# Substitutions in a minibinder against a Corynebacterium DUF3806 protein

A tryptophan on a β-strand was the landmark of this site on the DUF3806 domain-containing protein from Corynebacterium. Around it lay other hydrophobic strand residues, a proline-rich loop and a helical surface of mixed polar and nonpolar side chains.

Target sequence: MSEFDQNIALGRELFGDTLDSYERSAQSLLESWDQDFSDAALTELDQILLRAYGLESDYADKVLGALGLPVPEEAEYVTMLLGQALVATGQWEWALVWAPPKIPGEITFTYCLARADHEQLLFPGSWVKMAVFGTAPEEPLDAAPGLAWALGSARDYL

Starting binder, 69 residues: GPEIEFKNIEQVRLFASVFLRQNKRQPFEDGSPVTDLDAVDLFEKWIESTLKDTSLSREVLKELREKYQ

Structure prediction before any mutation:
């Protein structure tokens, strides 16, 4: 069994019920969204994220302070929504994988999408983070980059 | 993160295998490597600080201690 397969299997073994519940919640969000993922729809999600982080105005002045705040529920909901849209294509499944620890002895499992036919992962939480903060959080931006940019080639599935 | 509850010893052995491997990938803050025995010590600390029922994990801990002495 490959290291990739072991990580997927571990998450499924320990958290199968949690993963099933997470997917049910994500599916409910997707059904409630009841829209496409066009540029206009992604812009609407961008606005939800900016409001949740308090970055609707004065983004450049506030963005570094917002990095220190807890992740708002709306960011988690957008993460679940986008990830579930990919699951709905039939190629991706939710998984919990072990992230390398920052401090020895710490454990962090992260929700991601695993592809059944490849050793490949996508991290929808990273799309949401990049859409708000970009890729270099220590360097202030003039404006949030947005989900259309953050999704990159993943948009091809939506 | 989600709360961990082991259902059987094979889950604990899988978890411990991944735990030891992941913790050996990065050195301690002072740059010294995390050895097998260091990783077992970290696993014991994690068990004591995190789990409510430690019976299965202490059995696996005993196996690891005998292995690495």
């Amino acid at each position: 069994m490959s290291e990739f397969d072991q990580n997927i299997a571990l998450g499924r073994e320990l958290f199968g019920d949690t993963l099933d519940s997470y997917e049910r919640s994500a599916q409910s969000l997707l059904e409630s969204w009841d829209q496409d993922f066009s540029d206009a729809a992604l812009t609407e999600l961008d606005q939800i994220l900016l409001r949740a982080y308090g970055l609707e105005s004065d983004y450049a002045d506030k963005v570094l302070g917002a990095l220190g705040l807890p992740v708002p529920e709306e960011a988690e909901y957008v993460t679940m929504l986008l990830g579930q849209a990919l699951v709905a294509t039939g190629q991706w499944e939710w998984a919990l994988v072990w992230a390398p620890p920052k401090i020895p002895g710490e454990i962090t499992f992260t929700y991601c999408l695993a592809r059944a036919d490849h050793e490949q992962l996508l991290f929808p939480g990273s799309w949401v983070k990049m859409a708000v903060f970009g890729t270099a959080p220590e360097e202030p931006l003039d404006a949030a980059p947005g989900l259309a940019w953050a999704l990159g080639s993943a948009r091809d599935y939506l | 993160g989600p709360e961990i509850e082991f259902k059987n010893i094979e889950q604990v052995r899988l978890f411990a295998s991944v735990f030891l491997r992941q913790n050996k990938r990065q050195p301690f803050e002072d740059g010294s490597p995390v050895t097998d025995l260091d990783a077992v010590d970290l696993f014991e600390k994690w068990i004591e600080s995190t789990l409510k029922d430690t019976s299965l994990s202490r059995e696996v801990l005993k196996e690891l201690r005998e292995k690495y002495q």

All structures and binding effects here were predicted by a model, and experiments might show otherwise. Each round made one substitution in the working design, the best binder up to that point.

## Round 1: Arg25Lys

Binder Arg25, in helix 1, formed a salt bridge with target Glu3. Introducing Arg25Lys was predicted to leave binding intact. Lysine made the same bridge, which suggested that the guanidinium group offered nothing special here. The working design kept arginine.

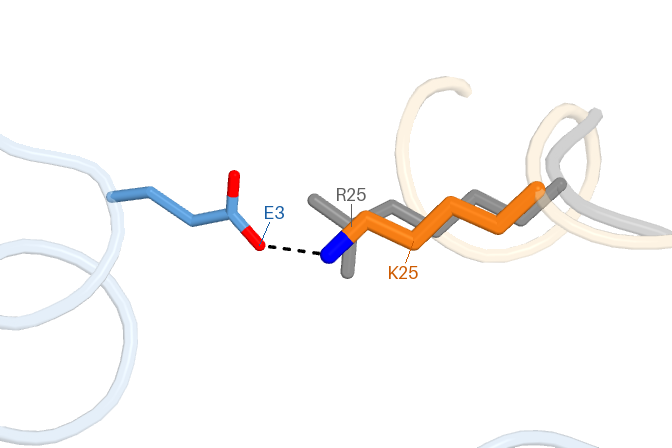
Arg25Lys beside target Glu3, with the old side chain in gray, the new one in orange and target residues in blue. Here and below, any dashes link polar atoms that lie close in one sampled model; a bond that most other predictions lack is treated as absent in the text.

## Round 2: Ser32Thr

Binder Ser32 sat in a loop and had no lasting contact with the target. As far as predicted binding went, Ser32Thr was neutral. Threonine did not engage the target either, so its extra methyl group probably had nothing to act on. Serine stayed.

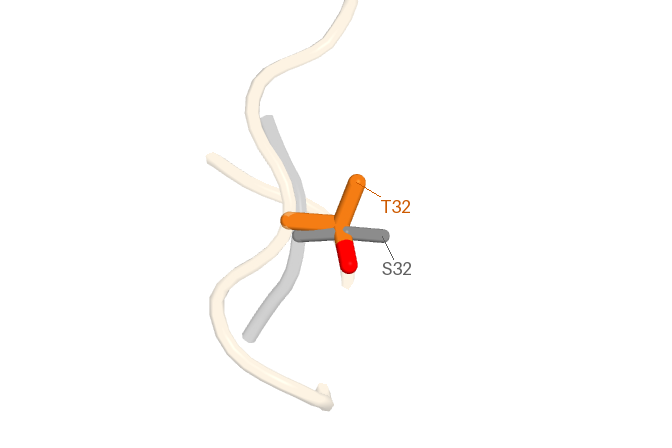
Ser32Thr, with no target residue near enough to draw.

## Round 3: Gln26Arg

Binder Gln26, a loop residue, only grazed target Pro100 and Pro101. With Gln26Arg made, modelled binding was essentially untouched. Arginine donated a hydrogen bond to the backbone of target Pro101, but the cost of ordering a long side chain may have cancelled the gain. It was not carried forward.

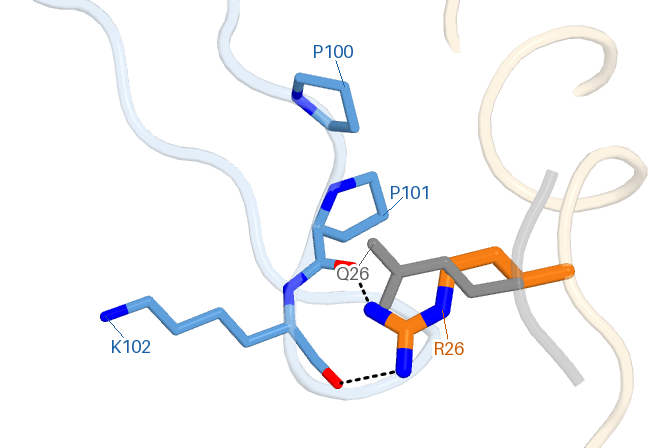
Gln26Arg near target Pro100, Pro101 and Lys102.

## Round 4: Asn23Arg

Binder Asn23, in helix 1, hydrogen-bonded to the backbone of target Gly105. With Asn23Arg, the binder appeared in the model to bind just as tightly. Arginine found no stable partner, and binder Phe15, Phe19 and Phe28 lost touch with target Leu14, Gly105 and Pro104, respectively. Those contacts and the hydrogen bond apparently mattered little. Asparagine was retained.

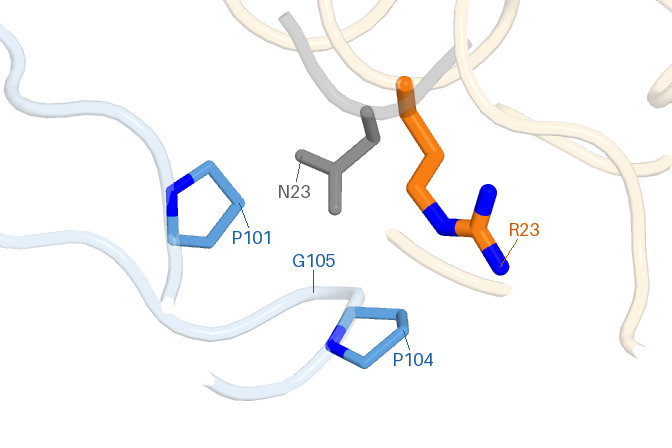
Asn23Arg near target Pro101, Pro104 and Gly105.

## Round 5: Pro27Asn

Binder Pro27 lay in a loop, brushing target Pro104. Introducing Pro27Asn was predicted to raise binding, and it entered the working design. Asparagine made equally faint contact, but binder Gln26 now rested against target Pro101, and binder Val34 against target Pro104. Removing proline's backbone constraint may have let the two loops fit together better.

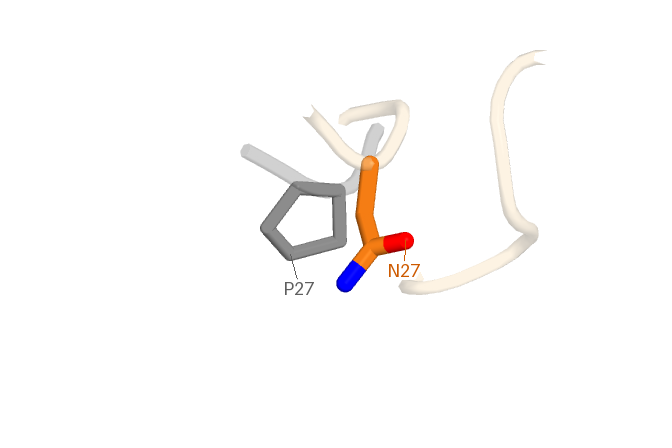
Pro27Asn, with no target residue within drawing range.

## Round 6: Pro2Phe

Binder Pro2, in the N-terminal loop, leaned on target Phe15. For predicted binding, Pro2Phe was highly beneficial, and it was carried forward. The new ring kept that contact and also reached target Leu96, Phe109 and Tyr111 on the strands. It probably covered a hydrophobic patch that proline was too small to span.

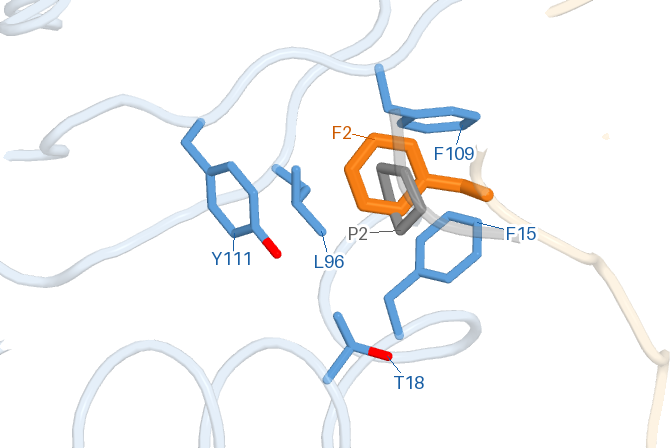
Pro2Phe among target Phe15, Thr18, Leu96, Phe109 and Tyr111.

## Round 7: Phe19Ile

Binder Phe19, in helix 1, lay against target Trp98 and Ile107. Once Phe19Ile was made, modelled binding was severely compromised. Isoleucine touched the same residues, but binder Ile4, Phe15 and Phe28 parted from target Leu14, Trp98 and Pro104, respectively. New contacts from binder Gln11 and Gln26 did not compensate. A β-branched side chain in place of a flat ring may have changed how the helix sat. Phenylalanine stayed.

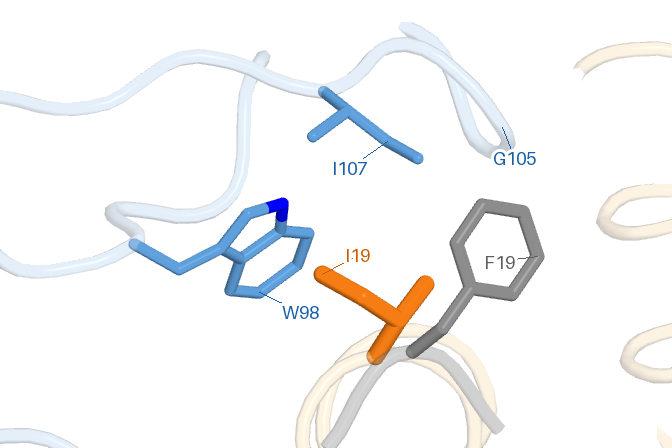
Phe19Ile beside target Trp98, Gly105 and Ile107.

## Round 8: Gln22Ala

Binder Gln22, in helix 1, rested on target Trp98. With Gln22Ala, the binder was predicted to bind far less tightly. Alanine still touched the tryptophan, but binder Phe15 and Phe19 no longer did, among other shifts. Glutamine's length probably helped cover the indole ring and support the packing around it. The substitution was dropped.

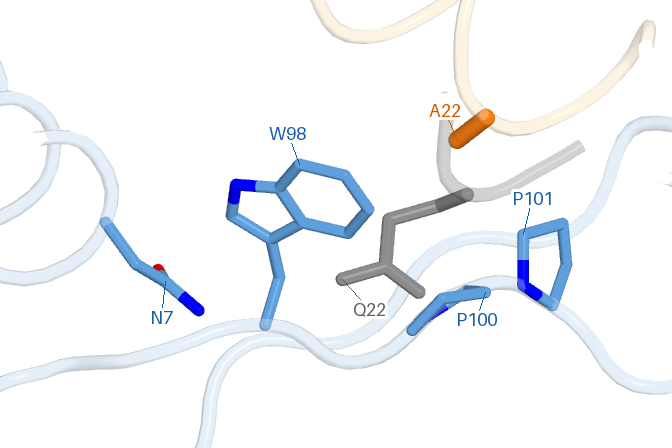
Gln22Ala with target Asn7, Trp98, Pro100 and Pro101.

## Round 9: Phe15Met

Binder Phe15, in helix 1, spanned target Leu10, Leu14, Trp98 and Ile107. Introducing Phe15Met lowered predicted binding. Methionine held on to target Leu10 and Ile107 but lost the others, suggesting that a narrow, flexible chain could not bridge helix and strand as the ring had. The working design was unchanged.

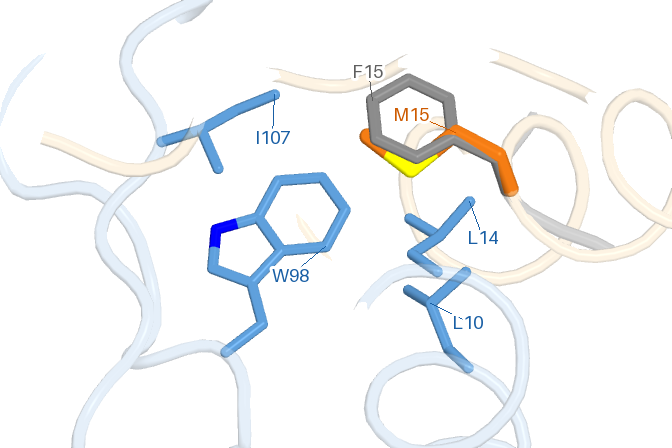
Phe15Met among target Leu10, Leu14, Trp98 and Ile107.

## Round 10: Arg21Gln

Binder Arg21, in helix 1, lay along target Glu3, formed a salt bridge with it and hydrogen-bonded to target Gln6. In terms of computed binding, Arg21Gln was beneficial, and it joined the working design. Glutamine gave up the salt bridge but kept the other interactions. Binder Ser17 gained a hydrogen bond to target Gln6, and binder Val18 reached target Gln6 and Asn7. The shorter side chain likely let the two helices settle closer.

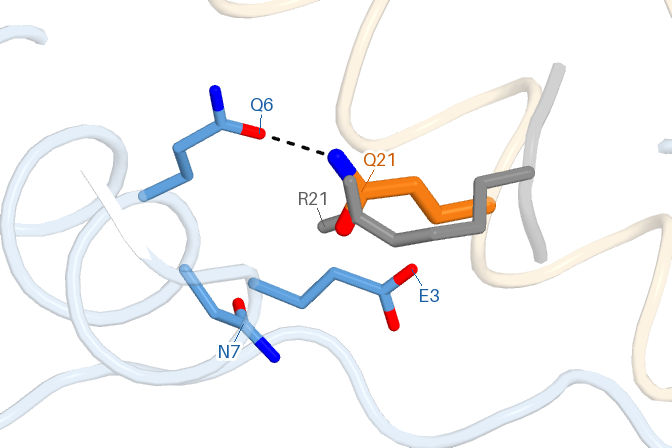
Arg21Gln beside target Glu3, Gln6 and Asn7.

## Round 11: Leu14Gln

Binder Leu14, in helix 1, nestled against target Gln6, Ala9 and Leu10. When Leu14Gln was made, predicted binding was badly compromised. Glutamine only skimmed target Leu10 and Glu13, and the hydrogen bond from binder Ser17 to target Gln6 disappeared. A polar amide was probably a poor match for this largely nonpolar stretch of helix. Leucine was kept.

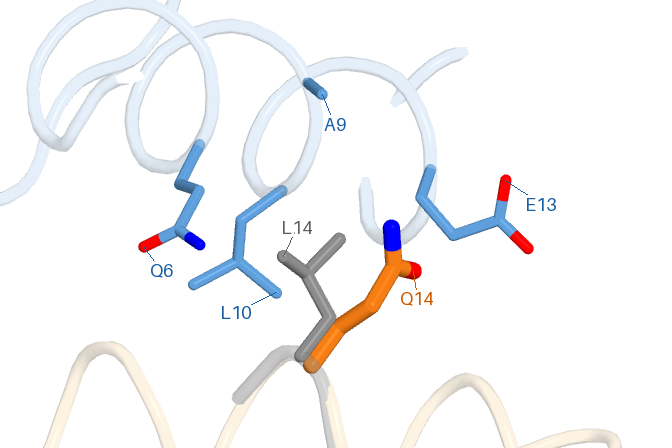
Leu14Gln facing target Gln6, Ala9, Leu10 and Glu13.

## Round 12: Arg25Tyr

Binder Arg25 still formed its salt bridge with target Glu3. With Arg25Tyr, the modelled binder appeared to bind about as tightly. Tyrosine hydrogen-bonded to the same glutamate, so a positive charge seemed unnecessary at this position. Arginine remained in the working design.

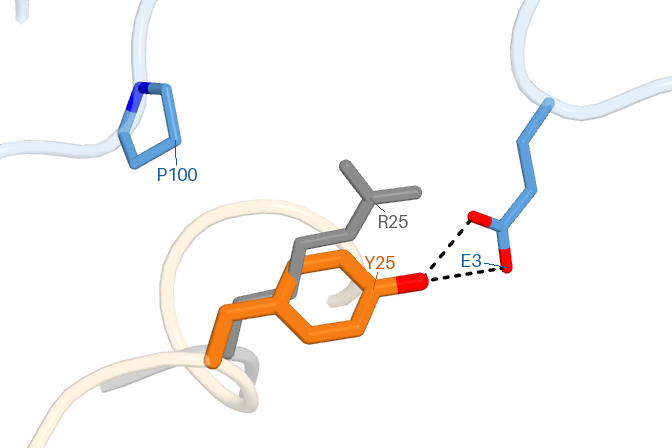
Arg25Tyr near target Glu3 and Pro100.

## Round 13: Leu14Phe

Binder Leu14 again started out against target Gln6, Ala9 and Leu10. Introducing Leu14Phe was predicted to lower binding sharply. The ring kept those partners and added target Glu13, but binder Ser17 lost its hydrogen bond to target Gln6, and binder Val18 left target Gln6 and Asn7. The extra bulk may have propped the helices apart. The substitution was not kept.

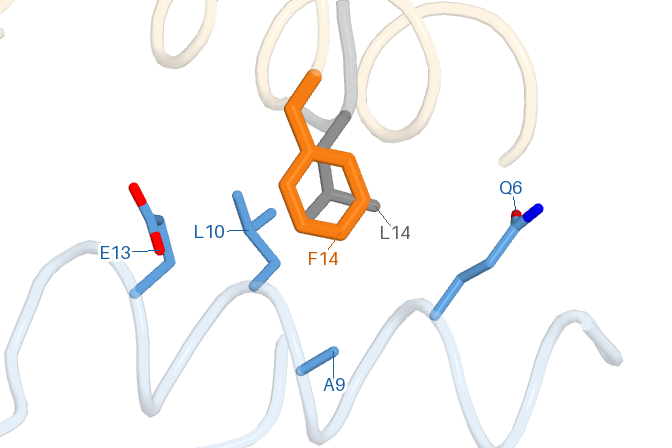
Leu14Phe facing target Gln6, Ala9, Leu10 and Glu13.

## Round 14: Phe2Pro

Binder Phe2 sat among target Phe15, Leu96, Phe109 and Tyr111. As far as modelled binding went, the reversal Phe2Pro was detrimental. Proline made no persistent contact with the target, supporting the inference that the ring contributed by covering this patch. Phenylalanine stayed.

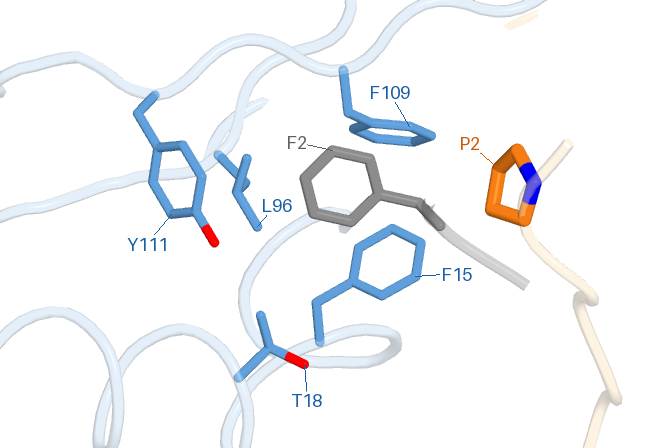
Phe2Pro among target Phe15, Thr18, Leu96, Phe109 and Tyr111.

## Round 15: Val18Met

Binder Val18, in helix 1, fitted between target Gln6, Asn7, Leu10 and Trp98. With Val18Met in place, computed binding was greatly compromised. Methionine had the same neighbours, and binder Gln22 gained a hydrogen bond to target Glu3. However, binder Leu14 came away from target Gln6 and Ala9, and binder Ser17 lost its hydrogen bond. The space was probably too shallow for a longer side chain, and valine was retained.

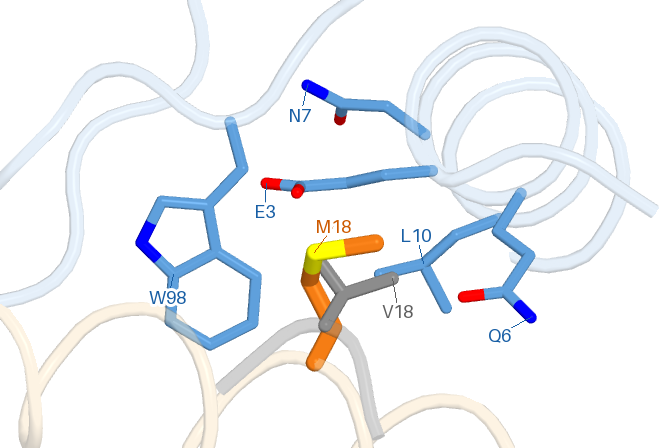
Val18Met with target Glu3, Gln6, Asn7, Leu10 and Trp98.

## Round 16: Gln22Ala

In the working design that now carried Gln21, binder Gln22 touched target Pro100 as well as Trp98. With Gln22Ala, the binder again appeared in the model to bind much less tightly. Alanine reached only the tryptophan. No other contacts changed this time, which pointed to the glutamine's own packing as a likely contribution. Glutamine stayed.

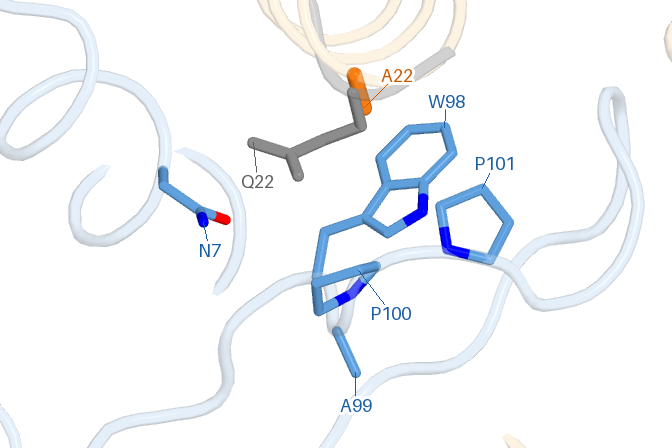
Gln22Ala with target Asn7, Trp98, Ala99, Pro100 and Pro101.

## Round 17: Val18Lys

Binder Val18 was still surrounded by target Gln6, Asn7, Leu10 and Trp98. Introducing Val18Lys lowered predicted binding by a wide margin. Lysine formed a salt bridge with target Glu3 and kept all the old partners except Gln6. Binder Leu14 again left target Gln6 and Ala9, and binder Phe15 left target Leu10. Excess length, perhaps with the cost of partly burying a charge, seemed to outweigh the bridge. The substitution was discarded.

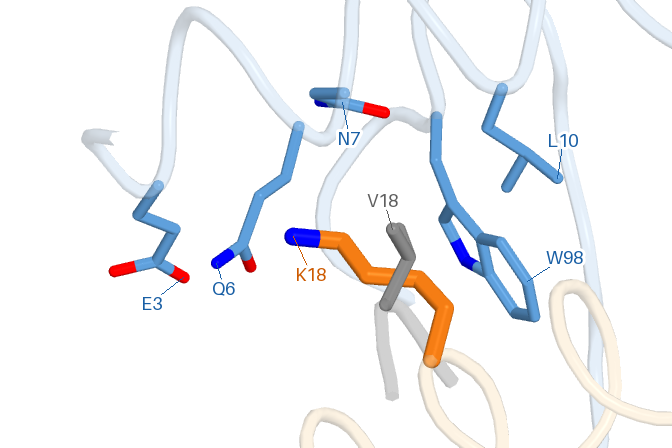
Val18Lys with target Glu3, Gln6, Asn7, Leu10 and Trp98.

## Round 18: Phe28Ala

Binder Phe28, in a loop, lay against target Pro104. For predicted binding, Phe28Ala was beneficial, and it was carried forward. Alanine had no steady partner, and the interface rearranged. Binder Ile4 met target Ile107 and Phe109, and binder Asn23 met target Pro100. Meanwhile, binder Phe15 and Phe19 left target Ile107, and binder Gln11 lost its hydrogen bond to the backbone of target Glu13. The binder may have settled into a better position, but these mixed changes did not clearly explain the gain.

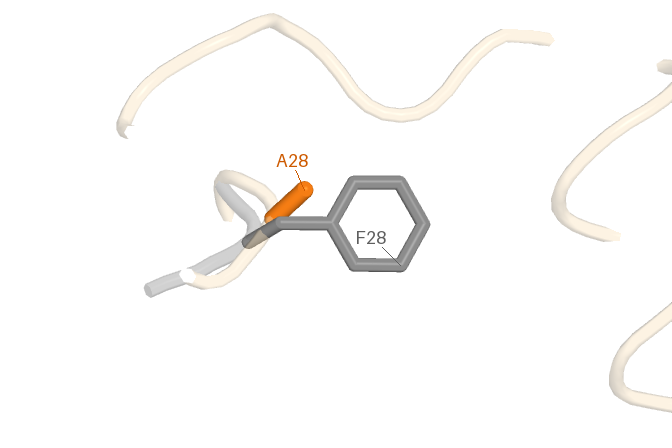
Phe28Ala, with the old binder overlaid on the new pose and no target residue near enough to draw.

## The final design

The best design overall combined Pro2Phe, Arg21Gln, Pro27Asn and Phe28Ala. It was predicted to bind far better than the start, and its interface was modelled with confidence.

Final sequence: GFEIEFKNIEQVRLFASVFLQQNKRQNAEDGSPVTDLDAVDLFEKWIESTLKDTSLSREVLKELREKYQ

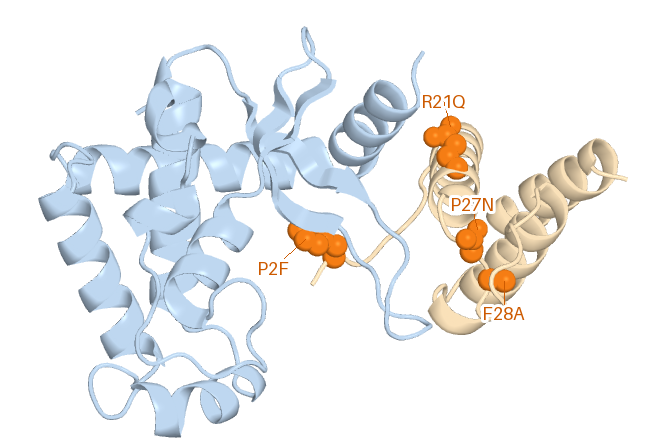
The final complex, with the target in pale blue, the binder in pale orange and side chains that differ from the start as orange spheres.

## What the target wanted from a binder

The predictions favored a closely fitted hydrophobic face on binder helix 1. Leucine at position 14 and compact valine at 18 lay against the target helix around Leu10, while phenylalanines at 15 and 19 and glutamine at 22 covered target Trp98. Outside that helix, an aromatic ring at binder position 2 suited the patch formed by target Phe15, Leu96, Phe109 and Tyr111.

At the polar edge, glutamine was preferred to arginine at binder position 21, and position 25 accepted arginine, lysine or tyrosine, so fit seemed to matter more than a salt bridge to target Glu3. In the following binder loop, the predictions favored asparagine at 27 and alanine at 28, probably for indirect reasons.

The binder changes to avoid, by these predictions, were a polar or bulkier residue at 14, a long side chain at 18, loss of the ring at 2, 15 or 19, and truncation at 22.